The target is a CYTH domain-containing protein from Planctomycetia, and the binder is a minibinder of 64 residues.

Target sequence: MLYQFHANLYVHPPNATAGEPVTLRNLQLATLRPASFTAYYDVTFDHTLSALIKLPRLDAEPDGFFVIAGELDGRRWQVDGHLYDFNDRLHRVELHGQCPPDAFDAILACLGWPATPLAFELVREGVALDEAAFRSWAKH

Starting binder sequence: RIRVYLRRYLPDHFRLRVRNPVIIRIGDTIYVFYEWNGKLVIQIFFQDDDGDWWVLTIYIDLDD

Predicted structure:
Amino acid sequence: MLYQFHANLYVHPPNATAGEPVTLRNLQLATLRPASFTAYYDVTFDHTLSALIKLPRLDAEPDGFFVIAGELDGRRWQVDGHLYDFNDRLHRVELHGQCPPDAFDAILACLGWPATPLAFELVREGVALDEAAFRSWAKH
Amino acid sequence: RIRVYLRRYLPDHFRLRVRNPVIIRIGDTIYVFYEWNGKLVIQIFFQDDDGDWWVLTIYIDLDD
Repeated sequence: MLYQFHANLYVHPPNATAGEPVTLRNLQLATLRPASFTAYYDVTFDHTLSALIKLPRLDAEPDGFFVIAGELDGRRWQVDGHLYDFNDRLHRVELHGQCPPDAFDAILACLGWPATPLAFELVREGVALDEAAFRSWAKH
Repeated sequence: RIRVYLRRYLPDHFRLRVRNPVIIRIGDTIYVFYEWNGKLVIQIFFQDDDGDWWVLTIYIDLDD
């Protein structure tokens, strides 16, 4: 089973409030109402990029782009990612593609997850989800 | 040892963080070459008929 997504990943704001529930992919999902995503990750851009390049089947570029690919049950999958920082302070990670849950967890671990809780802003849908809601949505 | 990827490119994300890249323009196509993290990186930037930018990236592992 492959997750499918296009999302911006931020540090979960400690003061986020519940947003209006939405129906996406025939799921009713709780949303987050972010005031703004202003927190930086505890890991830096350089440290994150160094951790990512150690993952199997991952290639990266010094501007923060990375790509990881593999195969599940004869199906090729791929995630494109991009790290966004301000002076090495990592702020936003953009992920686009498909991957199994274990590859997804490996990427998140490079961001300090699970000790750093994350919020997931769906690029196309324009809503923010917590991790549980995001994983439910990403399955289809 | 050779890996090739094609992706959409958003030009407002451009920030080249390597020293001494080779950048060559041939017509409407831009070629960028550099070494990073034990790899030769070759990038080919081009526009499609709709004006969207793409990059074809080739990674070649370098033997020590």

Every structure and every outcome described here comes out of a computer model, and none has been measured in a laboratory.

## Trial 1: R3P

The binder's R3 sits in a loop near the start of the chain. The model finds no settled placement for the starting design on the target, so R3 has no contacts that can be trusted. The mutation R3P swaps a long, positively charged side chain for a compact, rigid, uncharged one. Does that help a design that has yet to find its place?

The variant is inferior by the score, and the starting design remains the best design so far. P3 has no dependable placement either, so the contacts cannot explain the drop.

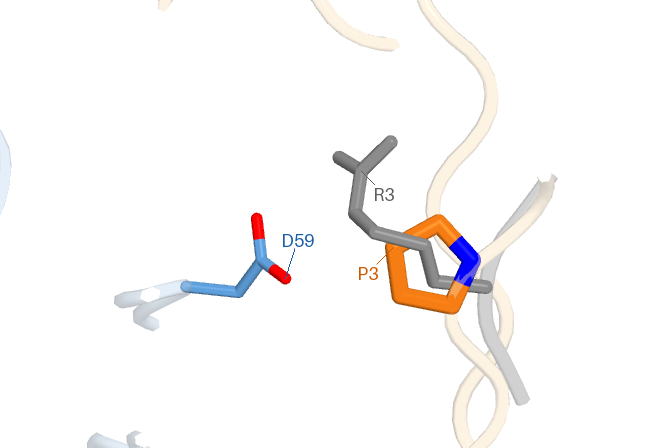
R3P on the binder, with the old side chain in gray, the new one in orange and the target's D59 in blue. In every panel, a dashed line is a polar contact in that particular model; the text counts only contacts that most of the models share.

## Trial 2: R15D and Y59W

Two mutations arrive together. R15D, in a loop, turns a positive charge into a negative one, and Y59W, in the binder's last strand, trades one aromatic side chain for a larger one. Neither old residue has a reliable contact. Could a bigger ring or a flipped charge give the binder a foothold?

By the score this pair is superior, and it becomes the best design so far. The model now places the binder with confidence. W59 lies against the target's D59, A60 and E61, and its side chain hydrogen-bonds to the backbone of A60. D15 only grazes the target's D63, another acid. The broad indole ring probably supplies much of the new contact, but the two mutations were never separated, so the credit stays shared.

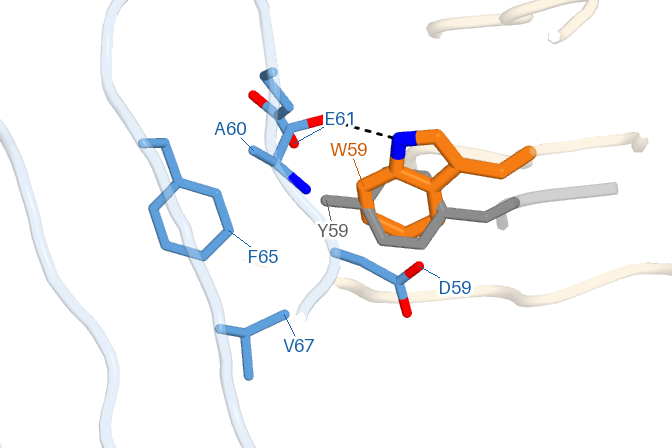
Y59W on the binder, drawn with the target's D59, A60, E61, F65 and V67.

## Trial 3: F14L, V22R, W36Y and W59F

Four mutations come next. F14, in a loop, and V22, in a strand, have no lasting contact with the target. W36, in a central strand, covers the target's L49, A60, E61 and P62, while W59 holds the contacts it has just gained. W36Y and W59F both keep an aromatic ring but make it smaller. Is a smaller ring enough?

The answer is an inferior score, and the best design so far stands. Y36 still reaches A60, E61 and P62 but no longer L49. F59 keeps its three neighbors yet loses the hydrogen bond to A60, as phenylalanine has no polar group to make one. Elsewhere, the binder's Y5 lets go of the target's F65, Q78 and D80 and turns to D59, where K39 also forms a salt bridge. Lost aromatic surface is a likely part of the cause, though four mutations at once leave the blame undivided.

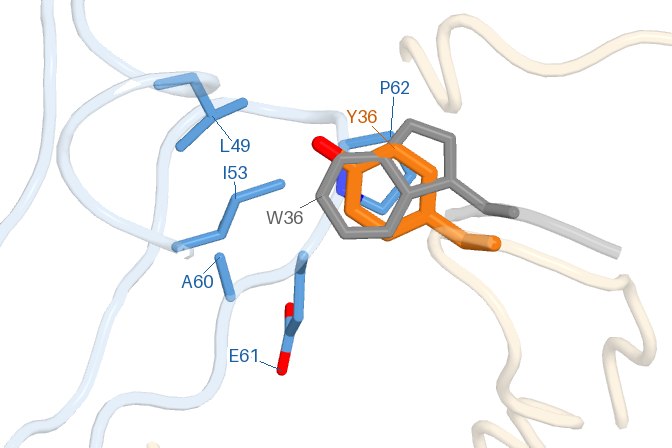
W36Y on the binder, drawn with the target's L49, I53, A60, E61 and P62.

## Trial 4: R3P and Y5H

In the best design so far, the binder's R3 has a clear job: it rests against the target's D59 and forms a salt bridge with it. Y5, in the first strand, lies on F65, V67 and Q78 and hydrogen-bonds to Q78 and D80. R3P removes a charge, while Y5H puts a smaller polar ring in place of a larger one. Can the first strand absorb both?

This variant is far inferior by the score, so nothing is carried forward. The model loses its confident placement, leaving no new contacts to read. Losing the positive charge opposite D59 may be what hurts, but the pair alone cannot show which mutation matters.

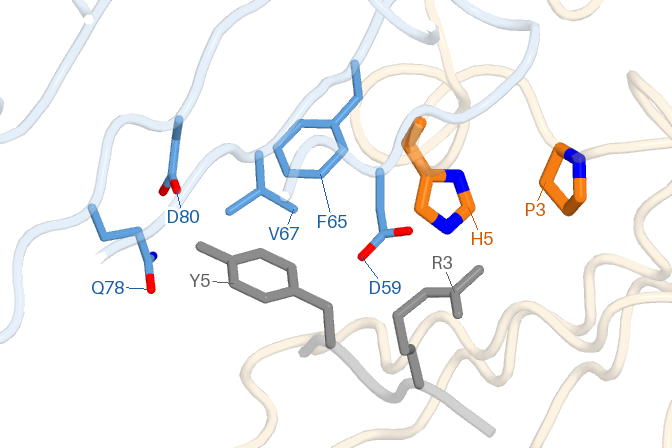
R3P and Y5H on the binder, laid onto the earlier design's pose, with the target's D59, F65, V67, Q78 and D80.

## Trial 5: R3P

Now R3P is made by itself, with Y5 left in place. R3 again starts from its salt bridge with the target's D59. Is this one mutation enough to upset the design?

It is: the score is far inferior, the confident placement vanishes, and the best design so far is unchanged. Proline carries no charge and cannot replace the salt bridge, which is the likeliest reason. R3P is therefore sufficient to cause a collapse like the one in trial 4, whatever Y5H adds.

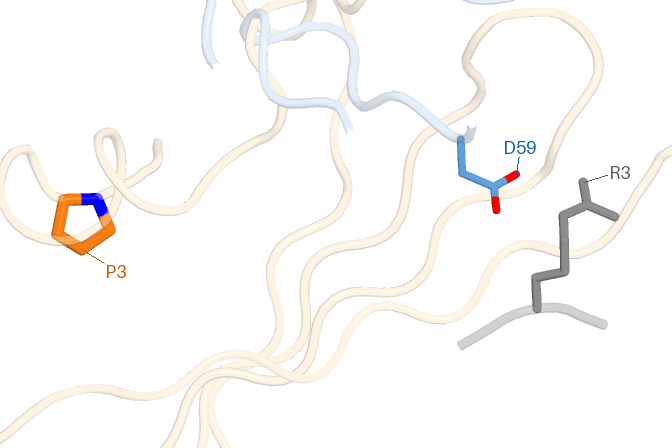
R3P on the binder, laid onto the earlier design's pose, with the target's D59.

## Trial 6: Q43R

Q43, in the binder's fourth strand, hydrogen-bonds to the target's E61. Q43R brings a longer side chain with a positive charge, close to the acids E61 and D63. Does adding opposite charge pay off?

By the score the variant is inferior, and Q43 stays. R43 does form salt bridges with both E61 and D63. Yet the binder's R7 gives up its own salt bridge with D63, and N37 loses its contact with I53. Perhaps the two arginines compete for the same acid, so that a new attraction partly replaces an old one.

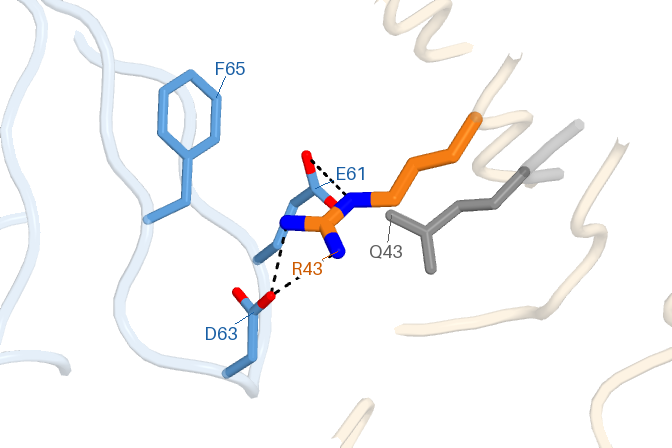
Q43R on the binder, drawn with the target's E61, D63 and F65.

## Trial 7: R3I, D15E, L16V and Q43K

Four mutations again. R3 holds its salt bridge with the target's D59, D15 grazes D63, L16 lightly touches P62 and D63, and Q43 hydrogen-bonds to E61. R3I removes a charge, D15E and L16V are modest changes of size, and Q43K adds a charge. What does the mixture do?

The result is far inferior by the score, with no trustworthy placement left, and the best design so far is kept. R3I is a reasonable suspect, since isoleucine, like proline in trial 5, cannot pair with D59. The other three mutations were not tested apart from it.

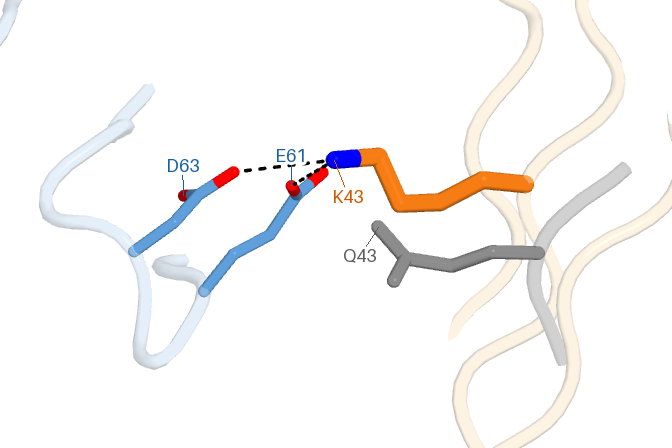
Q43K on the binder, drawn with the target's E61 and D63.

## Trial 8: R7A and R17Q

Two arginines change here. R7, in the first strand, forms salt bridges with the target's E61 and D63 and lies along F65. R17, in a loop, rests on F45 and D63 and pairs with D85. R7A leaves only a small stub, while R17Q keeps some length and polarity but no charge. Can the interface spare them?

Far inferior, says the score, and both arginines remain. The model no longer finds a confident pose. This face of the target is rich in acids, so losing two positive charges plausibly costs a great deal, though the trial cannot divide the loss between them.

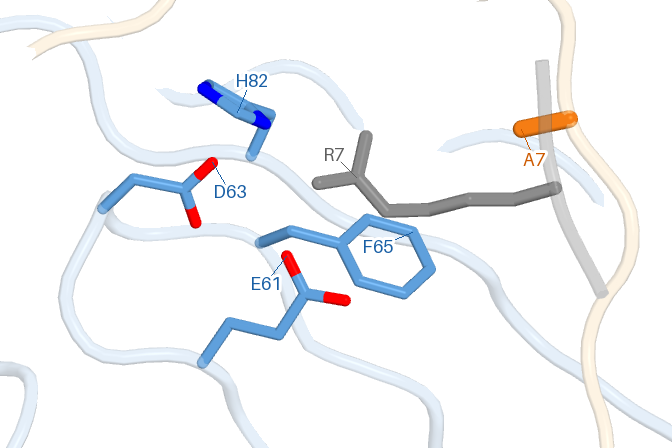
R7A on the binder, drawn with the target's E61, D63, F65 and H82.

## Trial 9: Y9R

Y9 sits in a loop and makes only slight contact with the target's D63. Y9R offers that acid a positive partner. Is a new salt bridge worth having here?

The score is about the same, so the best design so far keeps Y9. The salt bridge with D63 does appear in the model, but it brings no visible gain. Position 9 may lie too close to the edge of the interface for one extra charge to count.

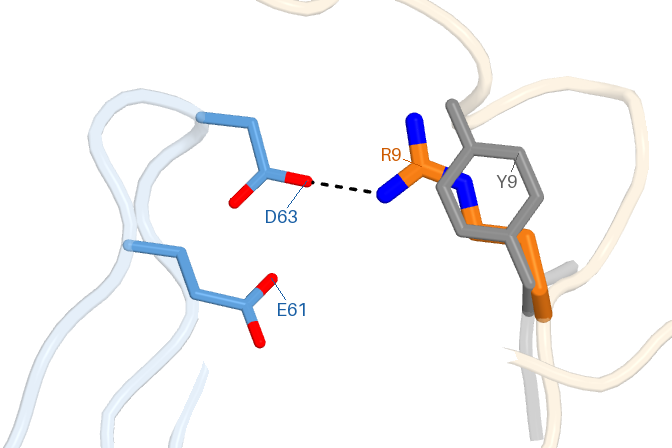
Y9R on the binder, drawn with the target's E61 and D63.

## Trial 10: Y9Q

The same loop residue, with its light touch on the target's D63, now becomes glutamine, which is polar but neither charged nor aromatic. Does the tyrosine matter at all?

Once more the score hardly moves, and Y9 is retained. Q9 has no lasting contact. The binder's H13 picks up the target's Y84, while W59 loses its contact with E61. Together with trial 9, this suggests a position that tolerates quite different side chains.

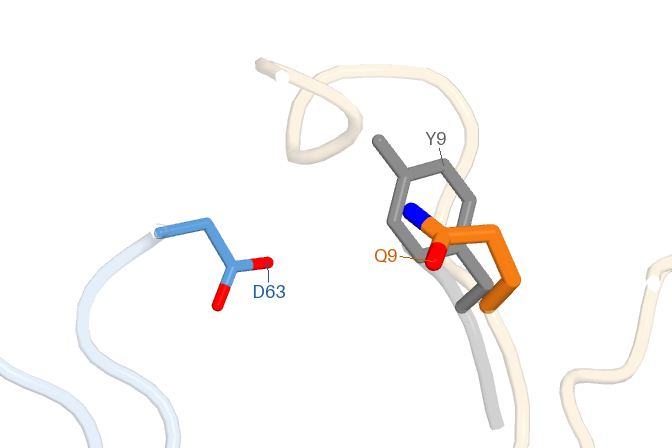
Y9Q on the binder, drawn with the target's D63.

## Trial 11: R3P, Y5H, R8F and L10N

The pair from trial 4 returns with two companions. R3 still pairs with the target's D59, and Y5 still covers F65, V67 and Q78 while hydrogen-bonding to Q78 and D80. R8, in the first strand, and L10, in a loop, have no steady contact with the target. Do R8F and L10N change the fate of R3P and Y5H?

This time the combination is superior by the score, and all four mutations enter the best design so far. P3 rests against D59, and H5 keeps F65, V67 and the hydrogen bond to D80 but loses Q78. The binder's R1 now forms a salt bridge with D59, perhaps making up for the charge lost at position 3. F8 and N10 still touch nothing steadily, so the contacts do not reveal how they help.

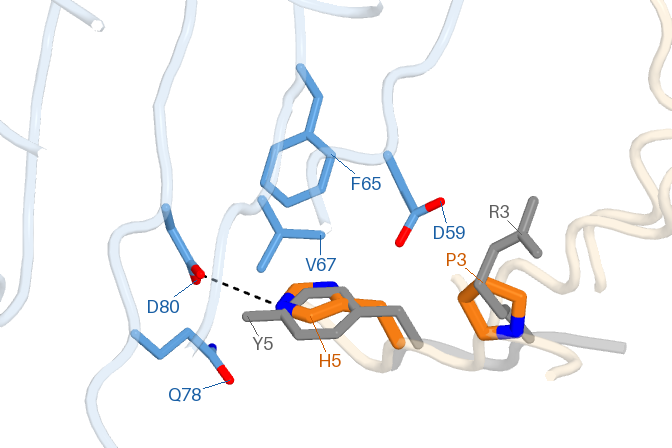
R3P and Y5H on the binder, drawn with the target's D59, F65, V67, Q78 and D80.

## Trial 12: P3R, H5Y, D15R and W59A

Three of these mutations restore residues from the starting design: P3R, H5Y and D15R. The fourth, W59A, shrinks the tryptophan that lies on the target's D59, A60 and E61 and hydrogen-bonds to the backbone of A60. P3 touches D59, H5 reaches F65, V67 and D80, and D15 grazes D63. How much can be undone?

The score is far inferior, the confident placement disappears, and the best design so far stays put. Alanine is too small to replace the tryptophan's broad surface, which makes W59A a likely contributor, but the four mutations are not separated.

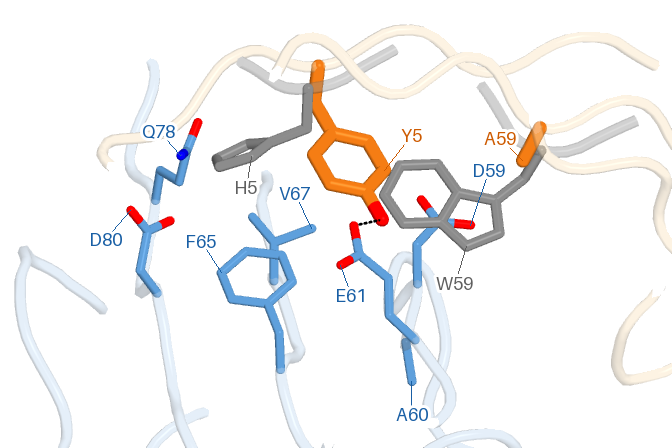
H5Y and W59A on the binder, drawn with the target's D59, A60, E61, F65, V67, Q78 and D80.

## Trial 13: Q43M

Q43 still hydrogen-bonds to the target's E61. Q43M gives up that polar group for a flexible, nonpolar side chain. Is it wise to drop a hydrogen bond next to an acid?

By the score the variant is superior, and M43 joins the best design so far. M43 lies against E61, and the binder's W59 now also reaches V67, while R7 loses its salt bridge with D63. The gain may come from extra nonpolar contact, even at the price of polar ones.

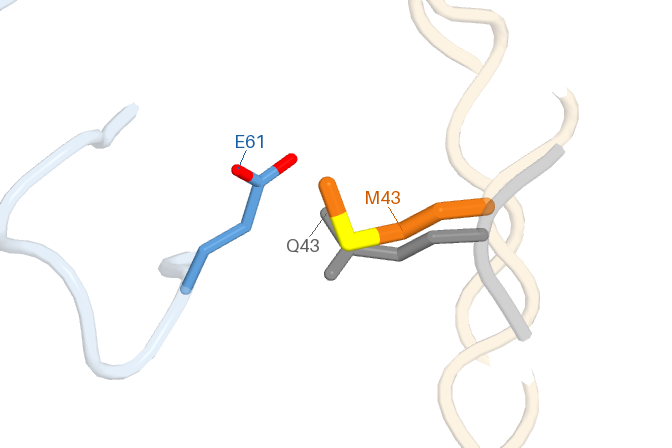
Q43M on the binder, drawn with the target's E61.

## Trial 14: N37H and T57S

N37, in a loop, rests on the target's I53. T57, in the last strand, hydrogen-bonds to E61 and lies against it. N37H introduces a ring, and T57S trims away a methyl group. Do such small adjustments register?

They do: the pair is superior by the score and becomes the best design so far. H37 still sits on I53, and S57 keeps the hydrogen bond to E61 but not the wider contact. So little changes among the contacts that they do not explain the gain, and it cannot be assigned to either mutation.

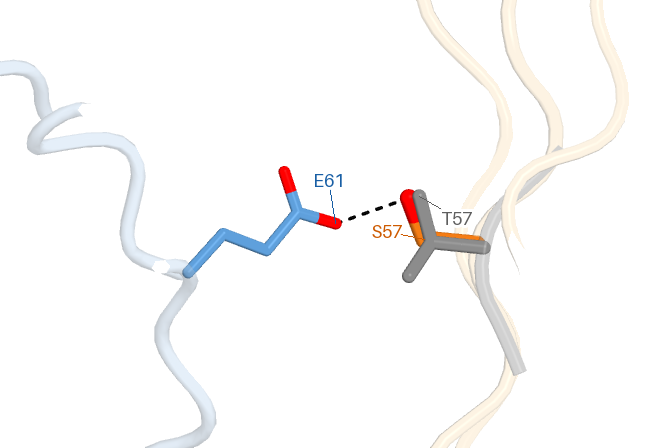
T57S on the binder, drawn with the target's E61.

## Trial 15: R1K and R7V

R1, in the opening loop, now lies near the target's R57, a like charge. R7 pairs with E61 and rests on F65. R1K keeps the positive charge, whereas R7V replaces a charged side chain with a short nonpolar one. Will the first strand hold?

The variant is far inferior by the score and has no confident pose, so R1 and R7 remain. Valine cannot form the salt bridge with E61, which points toward R7V, as does the failure of R7A with R17Q in trial 8. Neither trial isolates position 7.

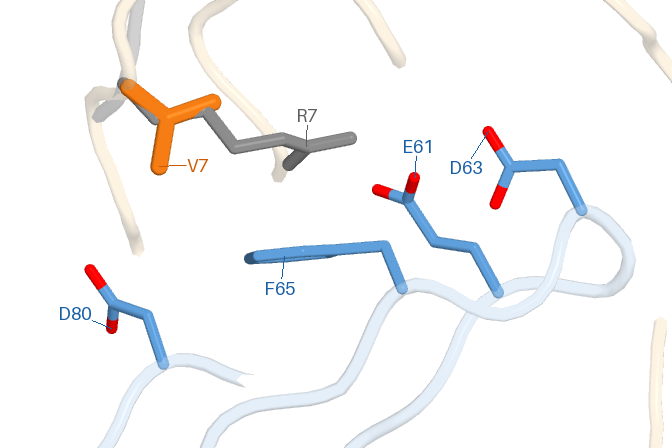
R7V on the binder, drawn with the target's E61, D63, F65 and D80.

## Trial 16: H37N and W59R

H37N restores the asparagine that earlier served at this position, on the target's I53. W59R replaces a tryptophan that now covers D59, A60, E61, F65 and V67 and hydrogen-bonds to the backbone of A60. With acids at D59 and E61, might an arginine do as well?

It does not in this pairing: the score is far inferior, the placement is lost, and the best design so far is unchanged. Since N37 was present in earlier designs with confident poses, W59R is the likelier cause. Arginine's charge apparently cannot make up for the lost aromatic surface.

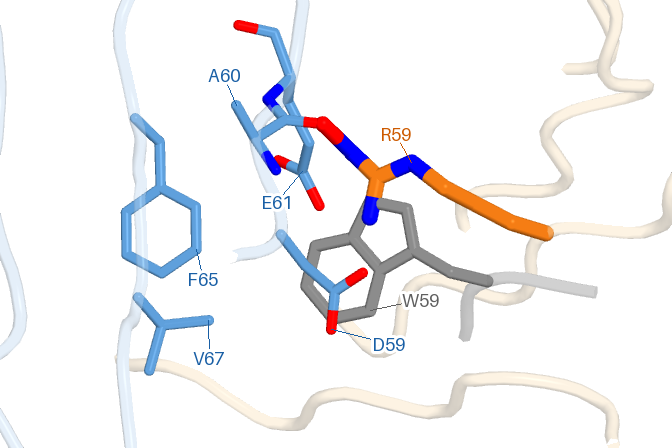
W59R on the binder, drawn with the target's D59, A60, E61, F65 and V67.

## Trial 17: H5F and R7T

H5 lies on the target's F65 and V67 and hydrogen-bonds to Q78 and D80. R7 holds its salt bridge with E61 and its contact with F65. H5F keeps a ring but loses its polar atoms, and R7T keeps some polarity but loses the charge. Is half of each residue's character enough?

The score comes back far inferior, again without a confident pose, and H5 and R7 are kept. Phenylalanine cannot hydrogen-bond through its side chain, and threonine cannot form a salt bridge. Either loss could be responsible.

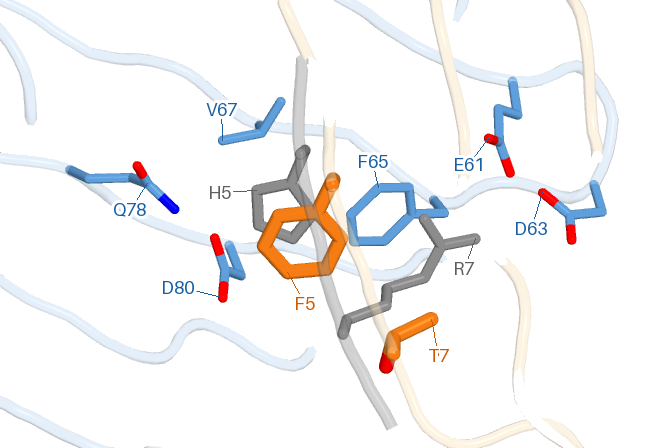
H5F and R7T on the binder, drawn with the target's E61, D63, F65, V67, Q78 and D80.

## Trial 18: R17D

R17 rests on the target's F45, P62 and D63 and forms a salt bridge with D85. R17D makes the side chain shorter and reverses its charge. What happens when an acid faces acids?

The variant is far inferior by the score, its confident placement is gone, and R17 stays. Because this mutation stands alone, the loss belongs to it. Repulsion from D63 and D85, along with the missing salt bridge, is the natural explanation.

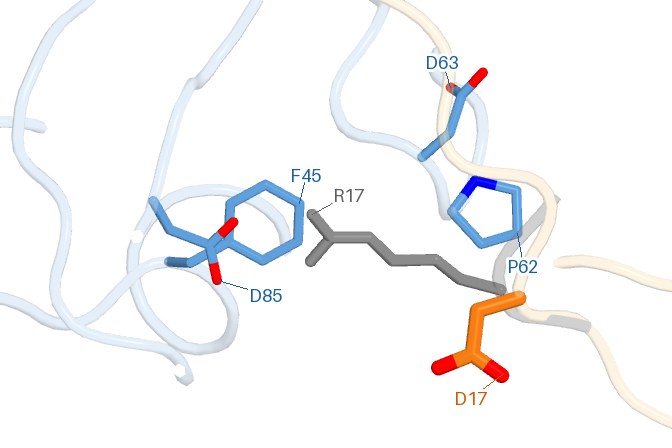
R17D on the binder, laid onto the earlier design's pose, with the target's F45, P62, D63 and D85.

## The overall best

The overall best is the design from trial 14, which is far superior to the starting design by the score and has a confident predicted interface.

Final binder sequence: RIPVHLRFYNPDHFDLRVRNPVIIRIGDTIYVFYEWHGKLVIMIFFQDDDGDWWVLSIWIDLDD

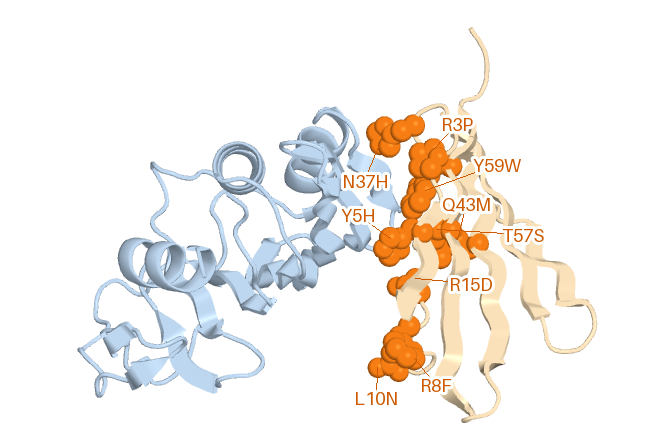
The whole final complex, with the target in pale blue, the binder in pale orange and the side chains that differ from the start as orange spheres.

## What this target wants from a binder

The predictions favor broad aromatic side chains over the target's stretch from D59 to V67. Tryptophan at binder position 59 is the central example: phenylalanine, alanine and arginine there all appear in losing variants, though always alongside other mutations. W36, which spans L49, I53, A60, E61 and P62, looks valuable too, but its only replacement, tyrosine, was also tested in company.

They also favor positive charge facing the target's acids, in the right places. R17, near D63 and D85, has the clearest support, because R17D fails alone. R7, which pairs with E61, is lost in three far inferior variants, each time with a partner mutation. More charge is not automatically better: Q43R scores worse despite its new salt bridges, and Y9R changes little.

Position 5 seems to suit a ring that can also hydrogen-bond, as both tyrosine and histidine serve there in winning designs, while phenylalanine fails together with R7T. Position 43 favors methionine. At position 57, threonine and serine both keep a hydrogen bond to E61, and at position 37, asparagine and histidine both rest on I53.

Position 3 teaches caution. R3P fails alone yet belongs to a superior combination, so its value depends on the surrounding sequence. The predictions advise against placing an acid at position 17, stripping away R7 or giving up the large ring at position 59.